Mutating a nanobody against a bacterial cyclophilin TM1367-like domain

Target sequence: MPHPIRITVDKIEIDAQLSDTPAALALWEALPIERTVNTWGHEFYFDIGIRIENSAEASDIVEVGDIAYWPPGSALCIFFGRTPASQGQEIRAASPVTVLGTLIDTPTDKLRRVRTGTSIRIESKDIILRDSF

Starting nanobody (VHH), numbered sequentially rather than by an antibody scheme: QVQLVESGGGLVQAGGSLRLSCAASGFTSTILRMAWYRQAPGKEREWVAAIYSGDGSTRYADSVKGRFTISRDNAKNTVYLQMNSLKPEDTAVYYCNVYSLSRGFELEEYWGQGTQVTVSA

This is the structural model for those sequences.
């Protein structure tokens, strides 16, 4: 089952979903997370302080709106366009990443204006768990 | 200071072979990827091959797959490009490229000055 999350960066609120893979569940269980972003072309990345192994399906090619884990920095990445590693129309990470989820809608024009050092918060939307306890 | 020094370029007949080297020195940051790019006159620079530090995996552009091999000397922080079955369209300046992650958590990119490869018919 998908896990709904909210991402807030520079007062921009974005709904997203994490997948139900073991890697995505590791991120889900660590929420909420509050950090500051680094930018690299049309990508945010920031340390999340947890170690997740890349899956066999890890790739350096991703799509707009992908939320991915990047092992070298123990980092979460959010892609909203081309990066310095991209060739042609592709979106390419600096090295292989594991996709953990995706943004519901990607407000690319707003995200392009966000600068390195801007606060980001990621938190669960606990609607699904309401009656489980 | 970070330095990338390419060597091994030259003139070779079609069907021949060359081995390029790129010695990386002065890095205080974590090297993530070492790669080769090339630029022919009047063309945009294009990616050729990469080797990733994390798992040692390699990737190749379609135009060179099966003919070129990227490898790394673990002891020397040196990347190689073995180029076999060379064709005139492989003629270009070949550049070494490195992605690294600084201790300040910034992705960095470095380029060498390039080495000329010329393949005659």
């Amino acid at each position: 089952m998908p896990h709904p999350i909210r991402i807030t960066v520079d007062k921009i609120e974005i709904d997203a979903q994490l997948s139900d893979t073991p890697a995505a569940l590791a991120l889900w269980e660590a929420l909420p997370i509050e950090r500051t972003v680094n930018t690299w072309g049309h990508e945010f990345y920031f340390d999340i302080g947890i170690r997740i192994e890349n899956s066999a399906e890890a790739s350096d090619i991703v799509e707009v709106g992908d939320i991915a884990y990047w092992p070298p920095g123990s980092a979460l990445c959010i892609f909203f366009g081309r990066t310095p590693a991209s060739q042609g129309q592709e979106i390419r990470a600096a090295s292989p990443v594991t996709v953990l989820g995706t943004l519901i809608d990607t407000p690319t024009d707003k995200l392009r204006r966000v600068r390195t050092g801007t606060s980001i918060r990621i938190e669960s939307k606990d609607i699904i768990l309401r009656d489980s306890f | 200071q970070v330095q990338l020094v390419e060597s091994g370029g030259g003139l070779v007949q079609a069907g021949g072979s060359l081995r390029l080297s790129c010695a990386a020195s002065g890095f205080t940051s974590t090297i993530l990827r070492m790669a080769w790019y090339r630029q022919a006159p009047g063309k945009e620079r294009e990616w050729v091959a990469a080797i990733y530090s994390g798992d040692g995996s390699t990737r190749y552009a379609d135009s060179v797959k099966g003919r070129f091999t990227i490898s790394r000397d673990n002891a020397k922080n040196t990347v190689y490009l073995q180029m076999n079955s060379l064709k005139p369209e492989d003629t270009a300046v070949y550049y070494c490229n490195v992605y690294s992650l600084s201790r300040g958590f910034e992705l960095e990119e470095y380029w060498g000055q390039g080495t000329q490869v010329t393949v005659s018919a």

The site on this cyclophilin TM1367-like protein included the strand residues W40, Y45, F46, D47 and W70, a helical stretch at P71 to G73, and loops around D60, A85 and A94 to P96. Structures and binding effects alike were computed, not measured, and reflect how a model judged each interface. Every design was built on the current lead and compared with it.

E106->R ranked far lower than the starting nanobody. The CDR3 glutamate had only grazed target Y45, yet with arginine the model could not place the binder reliably. The charge reversal may have been responsible, but so faint a contact did not explain the drop.

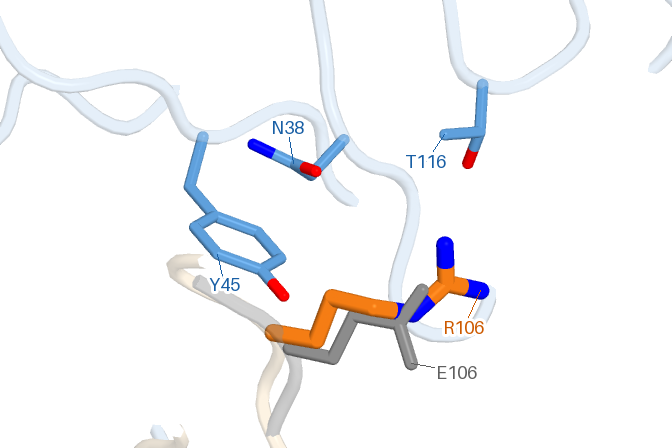
E106->R near target N38, Y45 and T116, with the old side chain gray, the new one orange and target residues blue. In every panel, a dashed line is a polar contact in that particular model; the discussion ignores those that don't recur across predictions.

R59->P, in CDR2, was expected to reduce affinity sharply. The arginine had made only marginal contact with target D60, and the mutant had no dependable binding arrangement. Proline removes both a positive charge and a backbone NH, so it may have disturbed the local fold as well as the approach to that aspartate.

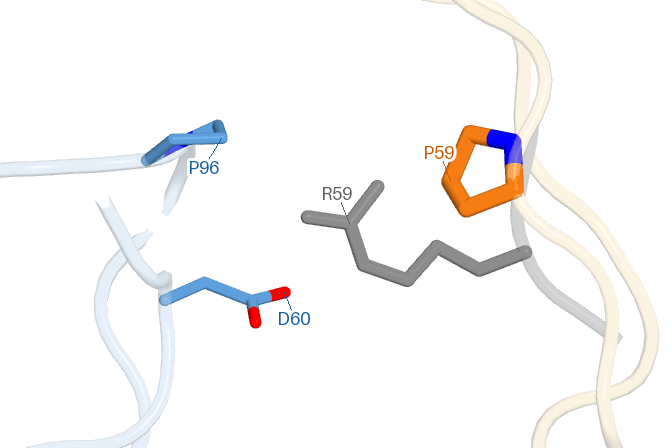
R59->P with target D60 and P96.

Y99->R ranked lower. The CDR3 tyrosine had rested against target W40, A85 and A94, and its replacement left the complex uncertain. A charged group was probably a poor match for this nonpolar patch.

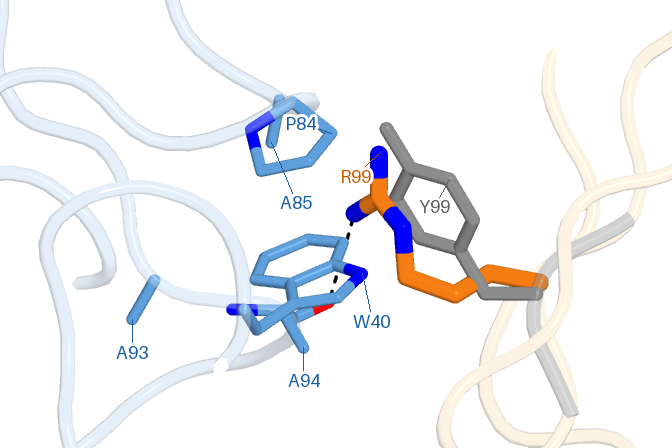
Y99->R among target W40, P84, A85 and A94.

R33->S + S53->T + G54->Y ranked higher and became the current lead. Where glycine had made no lasting contact, the new CDR2 tyrosine lay against target P71 and P72. Binder position 33 still just brushed target A94, and 53 still had no consistent partner. Elsewhere, binder R45 gained a backbone hydrogen bond to target Q87, while binder Y99 lost target A94. Aromatic rings pack well on prolines, making Y54 a plausible contributor, but none of these mutations was tested alone.

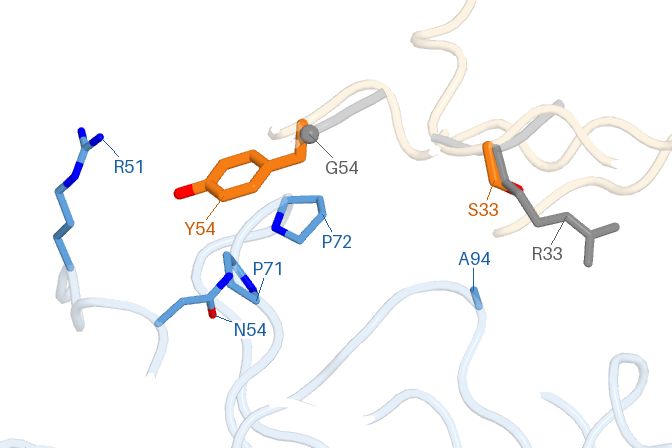
G54->Y and R33->S with target R51, N54, P71, P72 and A94.

R59->N + Y99->F + F105->L was expected to reduce affinity. In the current lead, binder R59 formed a salt bridge with target D60, whereas the shorter, neutral asparagine only skimmed target D60 and R92. F99 kept the tyrosine's packing on target W40 and A85. L105 retained the backbone hydrogen bond to target Y45 and packing on Y45, D47 and G73, but lost F46. Binder R45's bond to target Q87 also went. Any of these losses could have mattered.

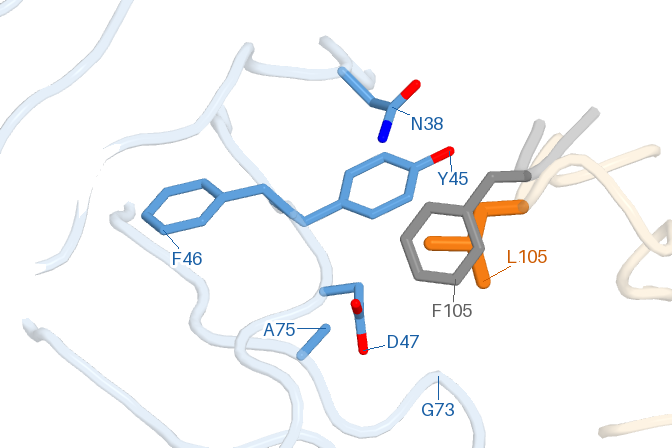
F105->L beside target Y45, F46, D47 and G73.

Y52->S + Y54->H + E109->W ranked far lower, with no trustworthy model of the complex. Binder Y52 had hydrogen-bonded to target D60 and covered S95 and P96, binder Y54 had covered target P71 and P72, and binder E109 had grazed target P84. Shrinking both CDR2 tyrosines probably sacrificed packing, although the bulky tryptophan in CDR3 could also have interfered.

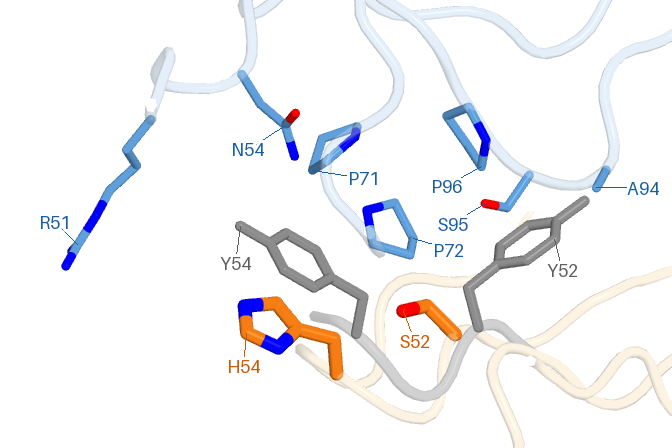
Y52->S and Y54->H with target P71, P72, S95 and P96.

For Y54->I + L101->K + F105->G, a large loss of affinity was expected, and the binder's position became uncertain. These mutations took the ring off target P71 and P72, put a charge where leucine had met target W70, and removed the side chain lying across target Y45, F46, D47 and G73. Each was a plausible liability, and their effects could not be separated.

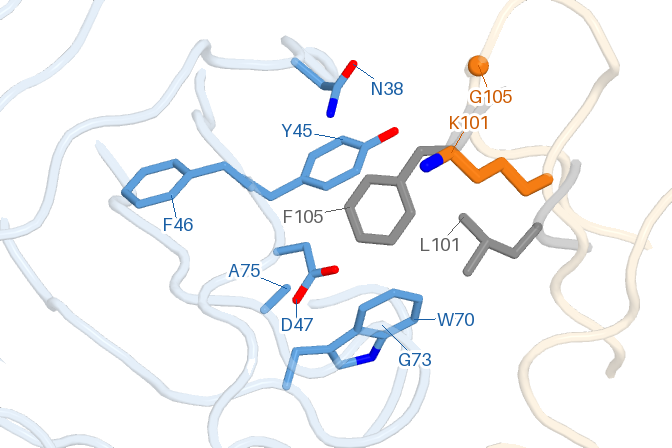
F105->G and L101->K with target Y45, F46, D47, W70 and G73.

F105->P also ranked far lower and gave no reliable complex. The phenylalanine had combined broad packing with a backbone hydrogen bond to target Y45. Proline cannot cover the same surface and restricts the backbone, so it may have undermined both interactions.

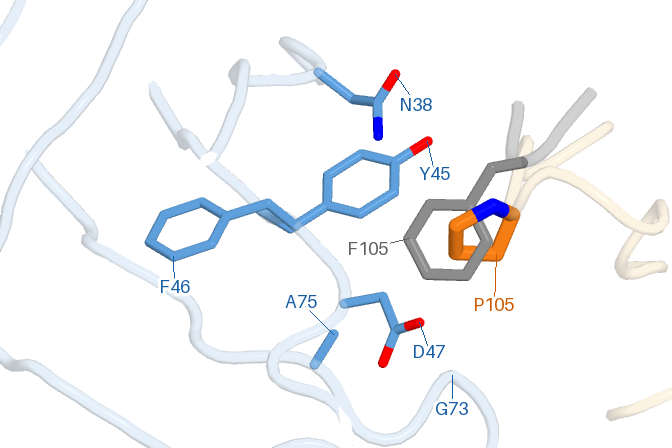
F105->P beside target Y45, F46, D47 and G73.

L32->I, in CDR1, was expected to enhance affinity and was carried forward. Both side chains packed against target W70 and P72, so the contacts offered no clear explanation. Branching closer to the backbone may have given a better fit or a steadier loop.

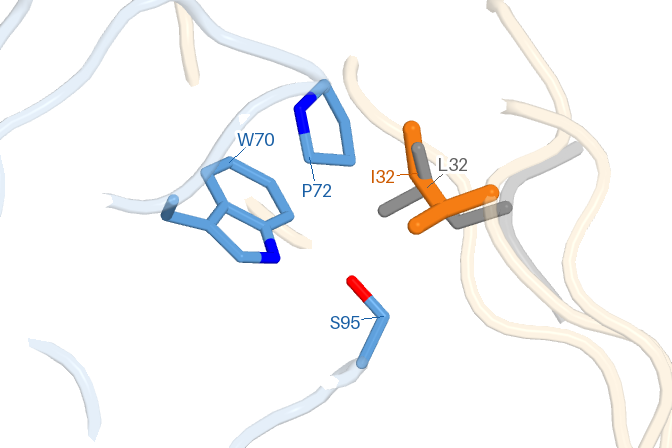
L32->I with target W70, P72 and S95.

Y99->I ranked higher and became the current lead. Isoleucine kept the contact with target W40 and exchanged A85 for A94. Binder I32 shifted from target P72 to A94. In the framework, binder Y37 gained a hydrogen bond to the backbone of target A85, and binder E46 packed against target Q87 as binder R45's bond to it disappeared. Since arginine had fared poorly here and phenylalanine had appeared only in a lower-ranked combination, a compact nonpolar side chain seemed to suit this patch, perhaps by letting the framework settle closer.

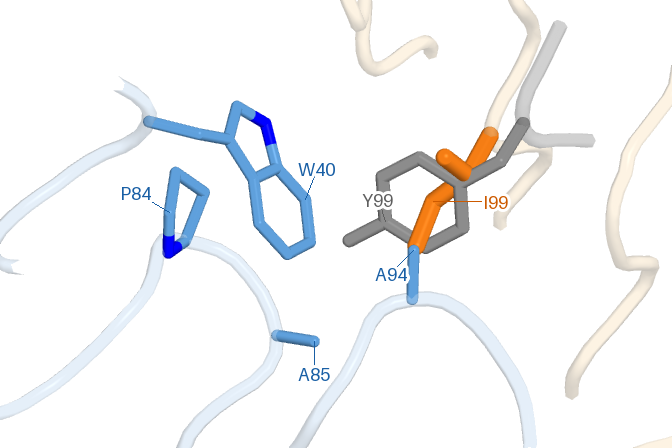
Y99->I among target W40, P84, A85 and A94.

R59->Y ranked lower. By now the arginine was hydrogen-bonding to the backbone of target A58, pairing with D60 and packing on P96. Tyrosine kept only P96. Binder Y37 and E46 lost their contacts too, and new packing of binder I32 on target P72 and binder Y52 on target D60 apparently did not compensate. Together with the proline and asparagine designs, this suggested a preference for a long, positively charged hydrogen-bond donor.

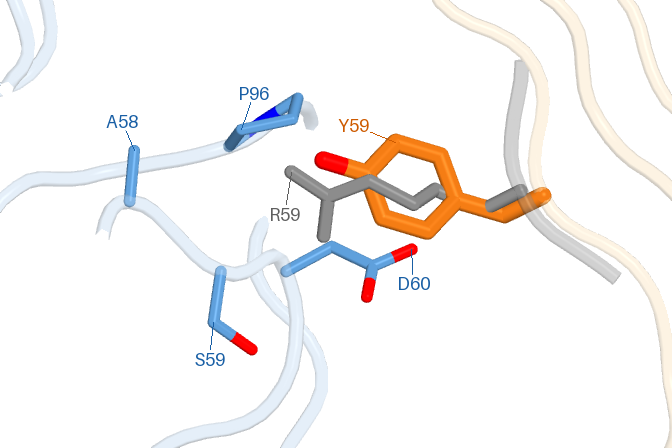
R59->Y with target A58, S59, D60 and P96.

E106->Y left the ranking essentially unchanged, so the current lead stayed. Glutamate had grazed target Y45, and tyrosine added only fleeting contact with target N38 and T116. The ring apparently found little to pack against.

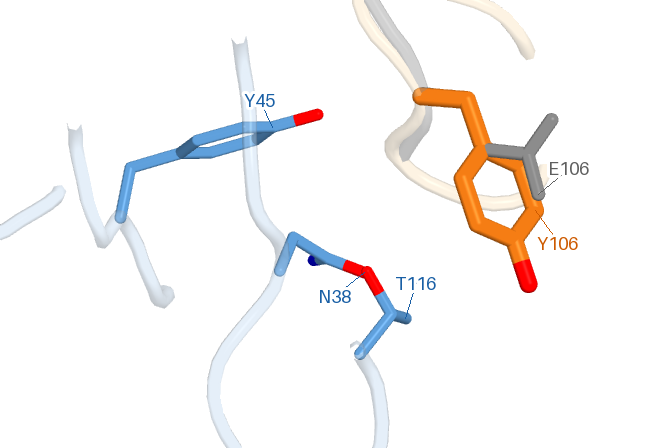
E106->Y near target N38, Y45 and T116.

With E106->I, expected affinity was again about the same, and the mutation was not kept. Isoleucine merely brushed target N38 and Y45. The negative charge thus seemed dispensable, so the earlier arginine result more likely reflected something about arginine itself, although it was tested on a different lead.

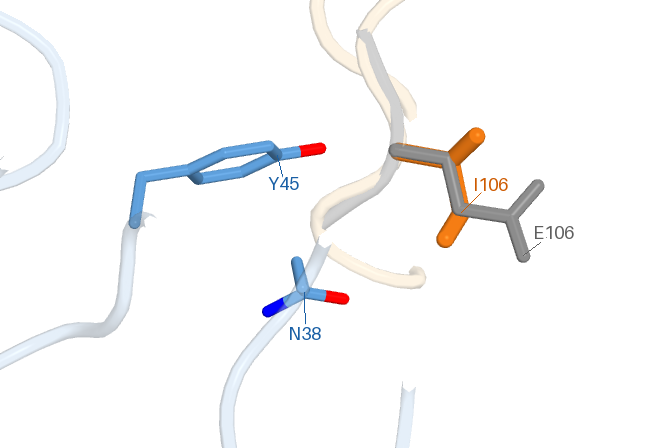
E106->I near target N38 and Y45.

F105->L, this time alone, was expected to reduce affinity. Leucine kept the backbone hydrogen bond to target Y45 and the same packing partners, Y45, F46, D47 and G73. The differences lay elsewhere: binder E109 lost a hydrogen bond to target W40, binder I32 left target A94, and binder I32 and L101 both picked up target P72. The flat phenyl ring may have filled the site better and held the neighbouring residues in place.

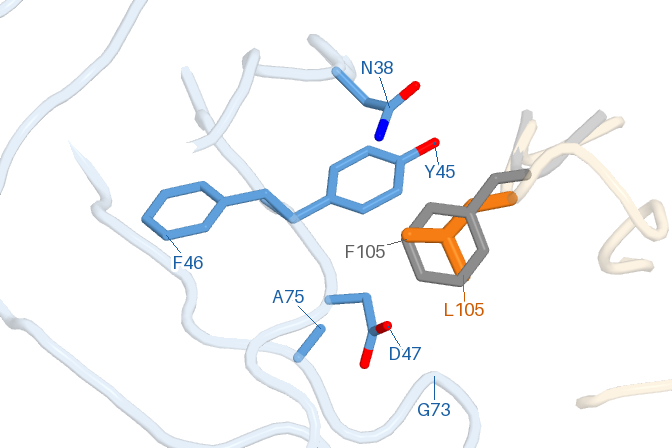
F105->L with target Y45, F46, D47, G73 and A75.

Y52->F + L101->I + L107->V ranked far lower. Binder F52 still covered target S95 and P96, and binder I101 still met target W70. Valine at 107 kept the backbone bond to target Y45 and packing on W40 and Y45, but no longer reached W70 or A94. Binder Y37 and E46 lost their contacts, binder I32 moved from target A94 to P72, and binder W47 gained packing on target Q87. Shortening residue 107 was a plausible cause, though it was never isolated.

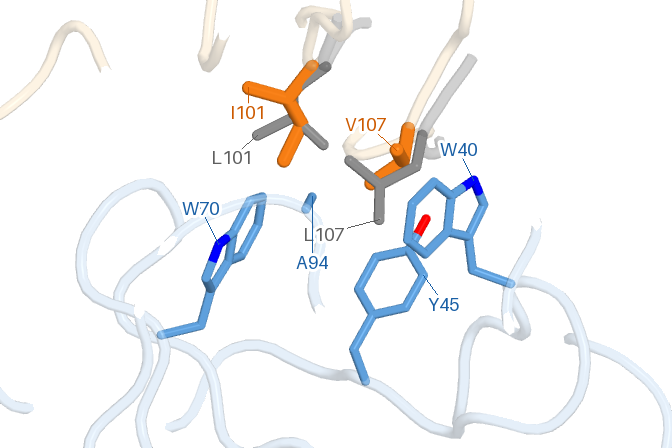
L107->V and L101->I with target W40, Y45, W70 and A94.

The best design overall carried L32->I + R33->S + S53->T + G54->Y + Y99->I. It ranked far higher than the start, and its interface was predicted with confidence.

Final sequence: QVQLVESGGGLVQAGGSLRLSCAASGFTSTIISMAWYRQAPGKEREWVAAIYTYDGSTRYADSVKGRFTISRDNAKNTVYLQMNSLKPEDTAVYYCNVISLSRGFELEEYWGQGTQVTVSA

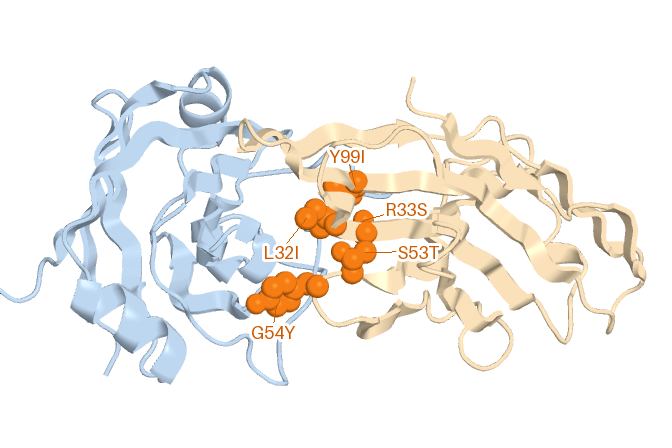
The final complex, with the target pale blue, the binder pale orange and side chains that differ from the start as orange spheres.

For this target, the predictions favored a largely nonpolar CDR3, with binder F105 and L107 making backbone hydrogen bonds to target Y45. Position 105 preferred an aromatic ring, while leucine at 107 spanned target W40, Y45, W70 and A94. Isoleucines at binder 32 and 99, together with L101, covered the target's tryptophans and A94. In CDR2, the favored design placed Y52 on target S95 and P96, Y54 on target P71 and P72, and arginine at 59 opposite target D60. Binder Y37, E46, W47 and E109 added contacts around the edge, while position 106 tolerated glutamate, tyrosine or isoleucine.

The predictions argued against proline at binder 59 or 105, arginine at 99 or 106, and trading R59 for tyrosine or F105 for leucine. Shrinking binder 52, 54 or 107, or putting a charge at 101, also looked risky, though that evidence came only from combined mutations.